The starting design was a 72-residue helical minibinder set against a transcobalamin-like C-terminal domain-containing protein from Paenibacillus, possibly just one domain of it.

Target: MSIVGDDELGTILPPTTATVEEGDSALDVLKRITRQHKIQMEYRGAKAAGYVEGIANLYEMDRGAESGWMYRVNGKFPSESAGAYKLKPGDTVEWLYTLDMGKDLGASR

Starting design: SLSEKQQEVIAFLRFRYGPLFDYVLRVLNGEIVSVDDVVDDDDAEDAERLRRIYRRFYRKMKPHIMRLLRNA

Predicted complex (target, then binder):
Amino acid sequence: MSIVGDDELGTILPPTTATVEEGDSALDVLKRITRQHKIQMEYRGAKAAGYVEGIANLYEMDRGAESGWMYRVNGKFPSESAGAYKLKPGDTVEWLYTLDMGKDLGASR
Amino acid sequence: SLSEKQQEVIAFLRFRYGPLFDYVLRVLNGEIVSVDDVVDDDDAEDAERLRRIYRRFYRKMKPHIMRLLRNA
């Protein structure tokens, strides 16, 4: 799993191997790895209704109304929220900060 | 009918917020739906916590969602 902020923060976490447990969502693994590496992260909600507000003090809407955190699995943006998407061992996850609803990250849909 | 930009906004918000966004959108579309209808959890304490999460999200994020859709 990796975490990349905006142009100012750059890479917050380089590609790092994370343990995936049975039933872990993308959000569950993010919670674990940020705690292990002492990276600030704030989330809201619970279970499938969970979402990320901020990582390393970079928050949703900090760079405009279309800015915020997105995640990508095996090079593709899933159709489920991070609290609902179940990860499998071997999955590559990237957390990325968008400025424009994912257009800058190549998200379509 | 929704514009292409509005469809992009909806897809983005659904990707970020999941069922929380779906609830807000249903209410904005005029559906009669309560948080009691969308929260289904066997543990009464967890169910009540989820209801509070839905109510708080609606209050905080509805103006933001409406602004994004209006500007689309």

Its first helix laid Phe12 and Phe15 against the target's Met70 and neighbouring residues. Its second met the target's Ala48–Ala49 loop, and its third ran from the target's Gly45 past Tyr51 to Ala65. Every structure and binding outcome here was computed, and none was measured.

## Candidate 1: Lys60→Arg

Honestly, the Lys60→Arg prediction looked like a wash, so the starting sequence remained the working design. The lysine had no steady contact. Arginine gained a hydrogen bond to the target's Tyr51 and a salt bridge to its Glu53, but also pressed against its positively charged Arg44, which may have cancelled the benefit.

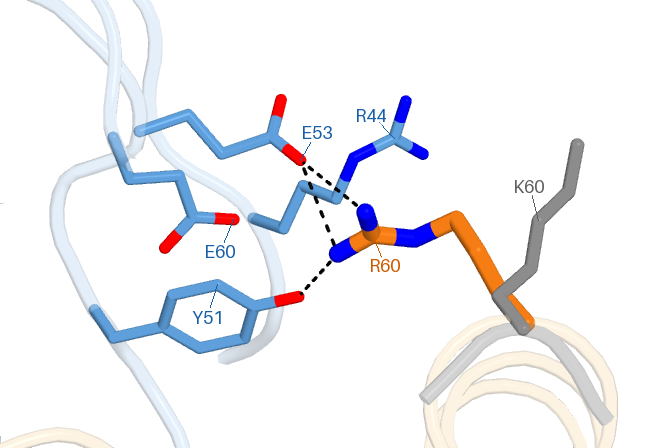
Lys60→Arg near the target's Arg44, Tyr51, Glu53 and Glu60, with the old side chain gray, the new one orange and target residues blue. Each close-up shows one of several predicted models, with close polar atoms joined by dashes; the text follows the consensus of the predictions, so the two can differ.

## Candidate 2: Arg14→Asn, Tyr17→Trp, Met61→Tyr

Predicted affinity went down with these three mutations, and no reliable pose emerged. Tyr17 had rested on the target's Tyr51 and hydrogen-bonded to its Glu60, while the other two residues only grazed the surface. Losing the tyrosine hydroxyl could have mattered, but the blame could not be assigned.

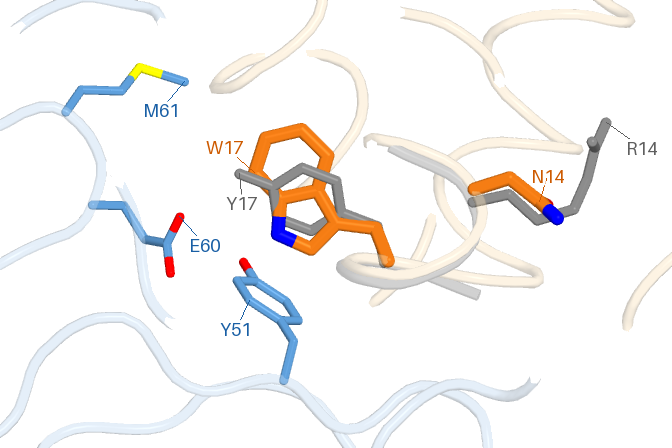
Tyr17→Trp and Arg14→Asn, with the target's Tyr51, Glu60 and Met61.

## Candidate 3: His64→Phe

Between the working design and His64→Phe, the working design was by far the better predicted binder. Histidine had sat against the target's Met61 and Ala65, whereas the mutant could not be placed with confidence. The spot may need a smaller ring or one capable of hydrogen bonding.

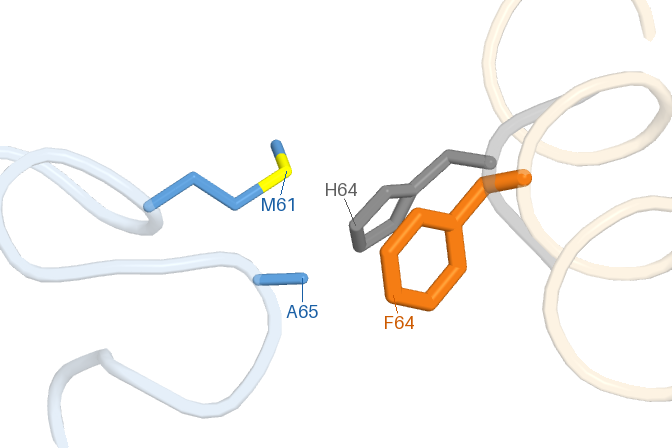
His64→Phe laid onto the earlier design's pose, beside the target's Met61 and Ala65.

## Candidate 4: Pro19→Tyr

Pro19→Tyr looked like a big step backward in the prediction, and its pose was uncertain. Proline had nestled against the target's Ala48 and Ala49. It is compact and suits the start of a helix, so tyrosine plausibly disturbed both the fit and the backbone.

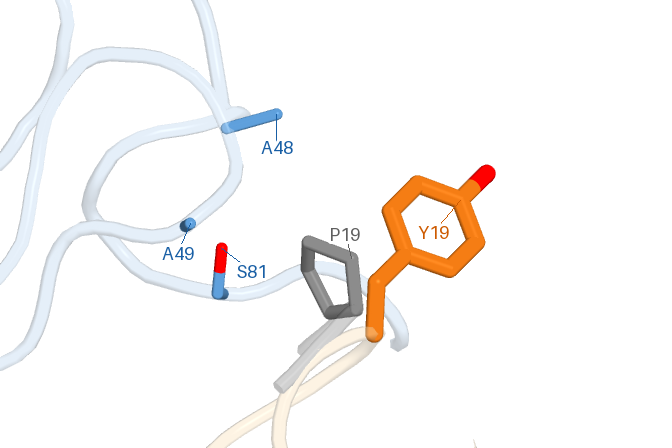
Pro19→Tyr with the target's Ala48, Ala49 and Ser81.

## Candidate 5: Arg14→Ile

With Arg14→Ile, computed affinity fell sharply and no dependable pose was found. The arginine had only brushed the target's Ser81, so its contacts did not explain the loss.

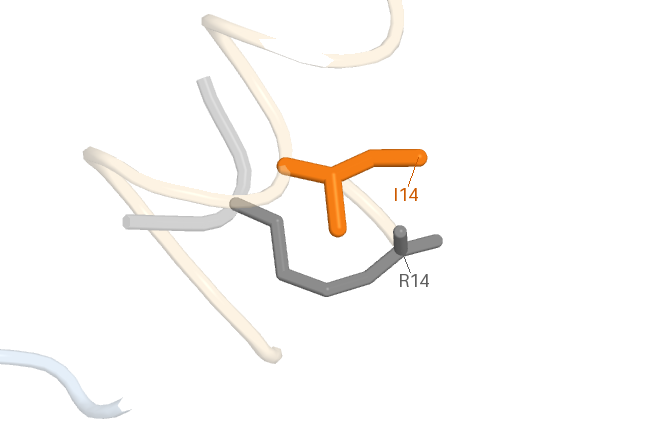
Arg14→Ile, with no target residue close enough to draw.

## Candidate 6: Arg14→Leu

Set against Arg14→Leu, the working design was again expected to bind better, though by less. Leucine gave up the faint touch on the target's Ser81 and found nothing steady in return. Both hydrophobic replacements had now failed, hinting that charge or polarity mattered here.

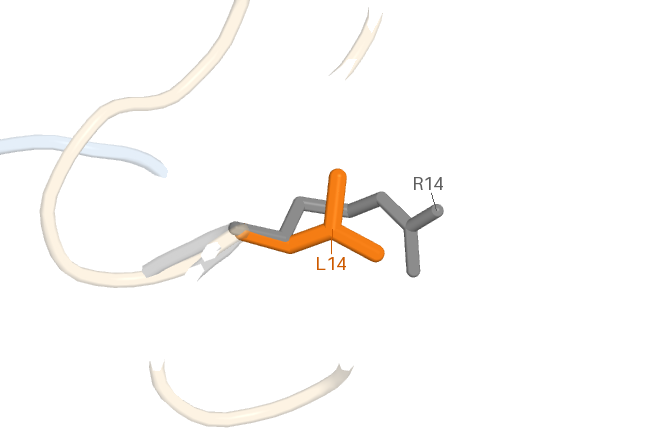
Arg14→Leu, with no target residue within drawing range.

## Candidate 7: Leu68→Trp

The Leu68→Trp mutant was modelled as a step backward. Leucine had touched the target's Ala65, while tryptophan also reached its Met61 and Met101 and hydrogen-bonded to the Ala65 backbone. Those additions did not account for the result, although the large ring may have crowded the site.

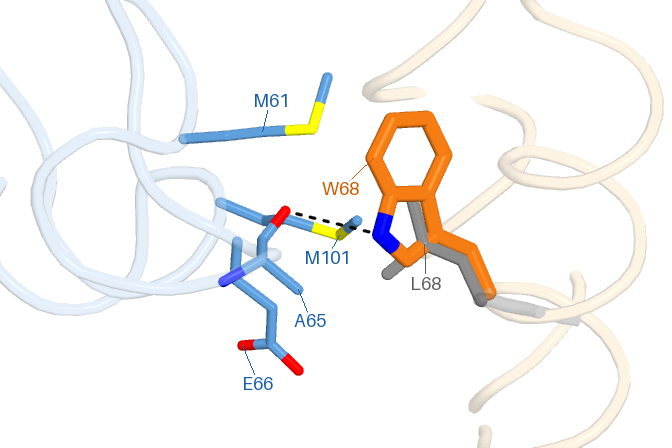
Leu68→Trp among the target's Met61, Ala65, Glu66 and Met101.

## Candidate 8: Phe15→His

Phe15→His raised predicted affinity and became the working design. Phenylalanine had lain against the target's Met70, Tyr71, Phe77, Pro78 and Glu80. Histidine kept the packing on Met70, Tyr71 and Phe77 and added hydrogen bonds to the backbone of Tyr71 and Pro78. Its ring nitrogens probably satisfied polar groups that phenylalanine could only cover.

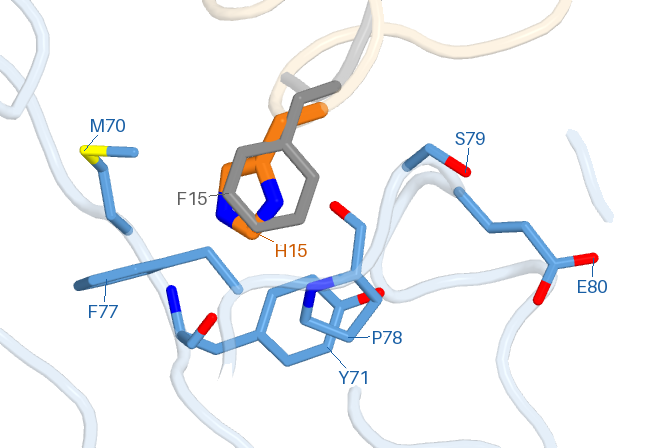
Phe15→His with the target's Met70, Tyr71 and Phe77 through Glu80.

## Candidate 9: Glu8→His

Of the working design and the Glu8→His variant, the variant was the better predicted binder, and it was carried forward. Glu8's original salt bridge to the target's Lys103 had by now faded to a slight touch. Histidine leaned on the target's Met101 and Lys103 and hydrogen-bonded to the Met101 backbone. The binder's Lys5 also no longer sat near Lys103, which may have eased repulsion.

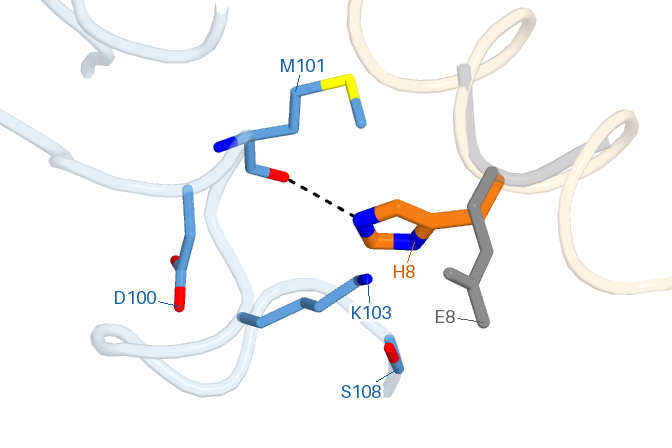
Glu8→His near the target's Asp100, Met101, Lys103 and Ser108.

## Candidate 10: Asp41→Gly

Asp41→Gly looked like a setback for predicted binding. It removed a salt bridge from this binder loop to the target's Lys47, and the binder's Leu50 also lost touch with the target's Ala46. The charge pair likely helped hold this edge of the interface down.

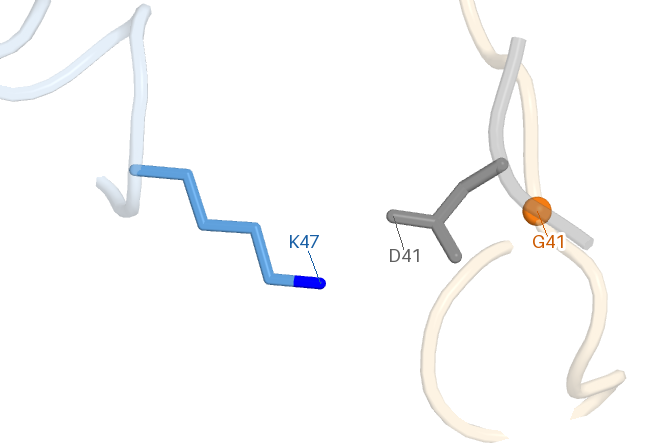
Asp41→Gly and the target's Lys47.

## Candidate 11: Pro19→Met, Ile53→Leu, Leu68→Phe

Computed affinity dropped steeply for this trio. Met19 kept the target's Ala48 but lost Ala49, and Leu53 kept its Gly45 but lost Ala46, as did the binder's Leu50. Phe68 met the target's Ala65 and Met101, just as leucine did in the working design. A looser fit along the target loop was a plausible cause, though no mutation was isolated.

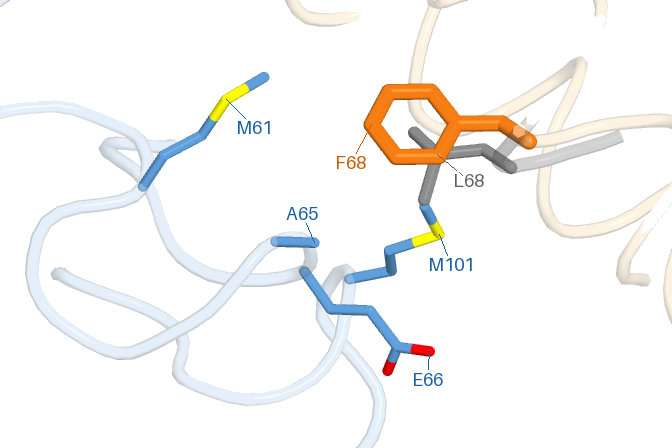
Leu68→Phe with the target's Met61, Ala65, Glu66 and Met101.

## Candidate 12: Arg14→Lys

Neither Arg14→Lys nor the working design had a clear predicted edge, so arginine stayed. Lysine settled on the target's Ser79, where arginine had skimmed Ser79 through Ser81. Elsewhere, His8 reached the target's Ser108 and Lys60 paired with its Glu53. Given the earlier replacements, position 14 seemed to prefer a long, positively charged side chain.

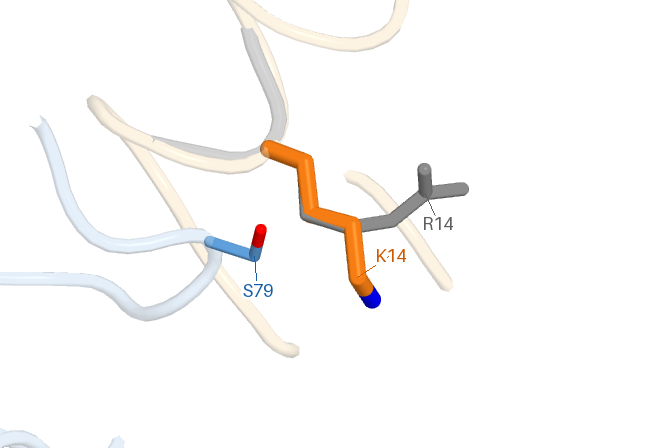
Arg14→Lys beside the target's Ser79.

## Candidate 13: Lys5→Ala, Pro63→Gly, Met66→Glu

Together, these mutations looked like an improvement in the prediction, and all three entered the working design. None of the positions contacted the target steadily before or after, leaving the gain unexplained. A change in the binder's shape or overall charge was possible, but no single mutation could be credited.

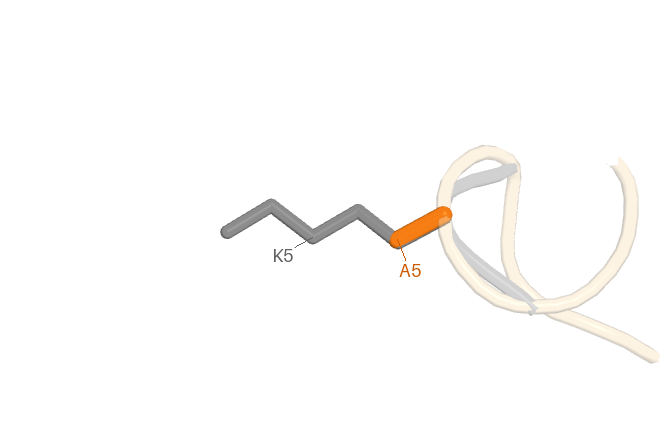
Lys5→Ala, with no target residue near enough to show.

## Candidate 14: Gly18→Asp

Gly18→Asp sent predicted affinity far down. Glycine had just grazed the target's Ser81. The aspartate's backbone hydrogen-bonded to that serine, but the binder's Phe12 came away from the target's Thr98. The turn between the first two helices may need glycine's unusual range of backbone angles.

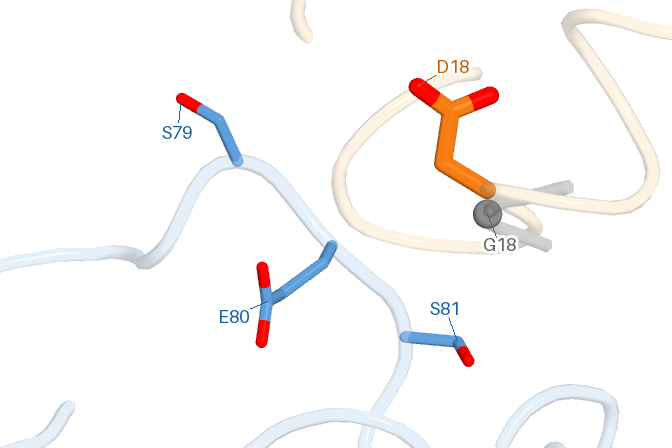
Gly18→Asp next to the target's Ser79, Glu80 and Ser81.

## Candidate 15: Phe12→Trp, Ile32→Val, Lys60→Arg

This triple mutant and the working design were predicted to bind about equally, so nothing was kept. Trp12 retained phenylalanine's contacts with the target's Met70, Thr98 and Met101 and added Gly68, while position 32 stayed off the interface. Arg60 traded lysine's salt bridge to the target's Glu53 for a hydrogen bond to Tyr51 and packing on Arg44. The binder's Leu68 lost the target's Met101, so gains and losses may have balanced.

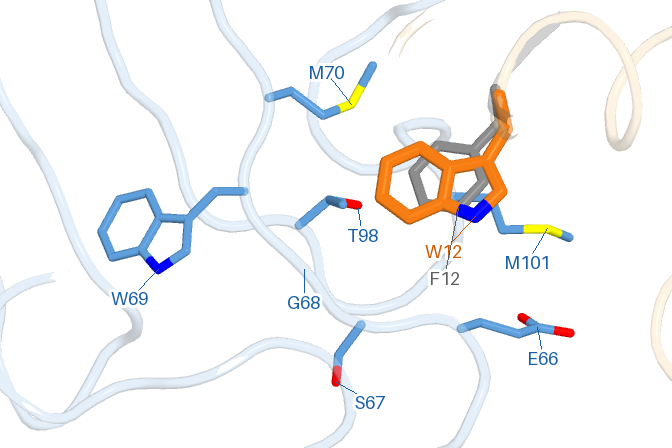
Phe12→Trp with the target's Glu66 through Met70, Thr98 and Met101.

## Candidate 16: His8→Ser, His15→Trp, Pro19→Ile

The prediction put this combination a long way behind, with no trustworthy pose. It replaced both histidines that bonded to the target's backbone, along with the proline against its Ala48 and Ala49. Earlier candidates had favored all three residues, so any of these losses could have contributed.

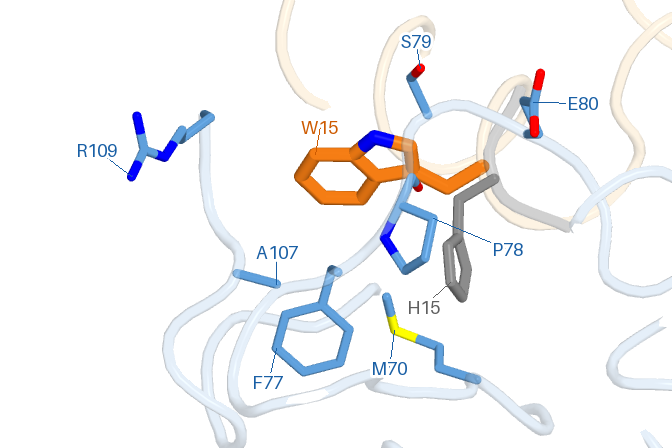
His15→Trp with the target's Met70, Phe77 through Glu80, Ala107 and Arg109.

## Candidate 17: Met61→Lys

Predicted affinity was flat for the binder's Met61→Lys, and it was not adopted. Methionine had rested against the target's own Met61, whereas lysine formed a salt bridge with the target's Glu60. The binder's Arg56 also came against the target's Arg44. Swapping hydrophobic contact for a charge pair appeared to be an even trade.

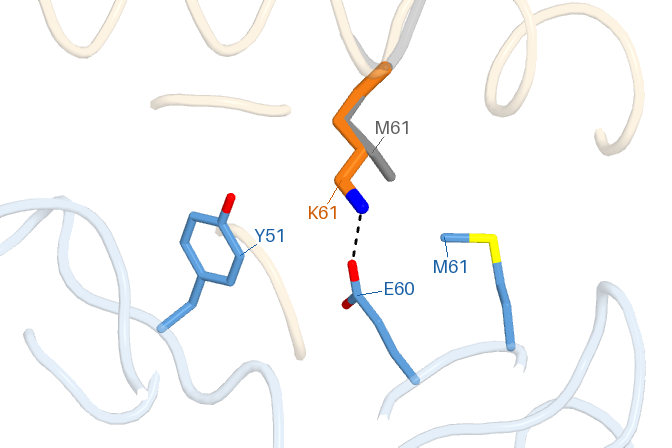
Met61→Lys near the target's Tyr51, Glu60 and Met61.

## The final design

Candidate 13 was the best overall, carrying Lys5→Ala, Glu8→His, Phe15→His, Pro63→Gly and Met66→Glu. It was predicted to bind far better than the start, with a confidently modelled interface.

Final design: SLSEAQQHVIAFLRHRYGPLFDYVLRVLNGEIVSVDDVVDDDDAEDAERLRRIYRRFYRKMKGHIERLLRNA

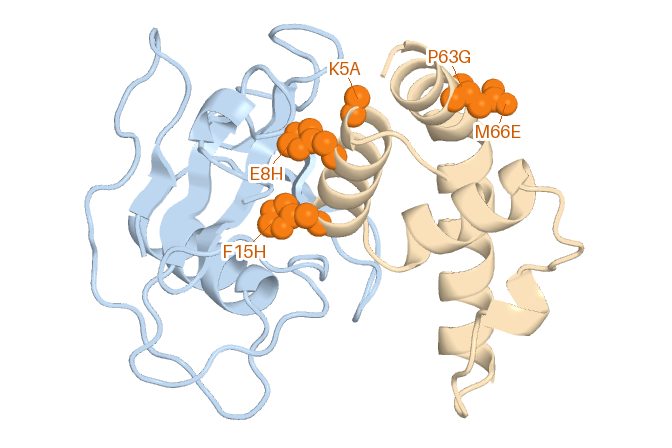
The final complex, with the target pale blue, the binder pale orange and side chains that differ from the start as orange spheres.

## What this target wants

The predictions favored histidines at binder positions 8 and 15, where a small polar ring could both pack and hydrogen-bond to the target's backbone, at Met101 for His8 and at Tyr71 and Pro78 for His15. Between them, hydrophobic Val9 and Phe12 covered the target's Met101, with Phe12 extending to Met70 and Thr98.

In the middle, the favored design set Tyr17, Leu20 and Phe57 on the target's Tyr51, while Arg16 and Tyr17 gave its Glu60 polar partners. Pro19, Leu50 and Ile53 fitted the target's Gly45–Ala49 loop, and acidic Asp41 and Asp46 paired with its Lys47. His64 and Leu68 closed the far end against the target's Met61, Ala65 and Met101.

The predictions also favored keeping Gly18 and Pro19 at the turn, and arginine or lysine at position 14. They argued against hydrophobic residues at 14, larger aromatics at 19, 64 and 68, and giving up the salt bridge from Asp41. Extra contacts alone were no guarantee of better predicted binding.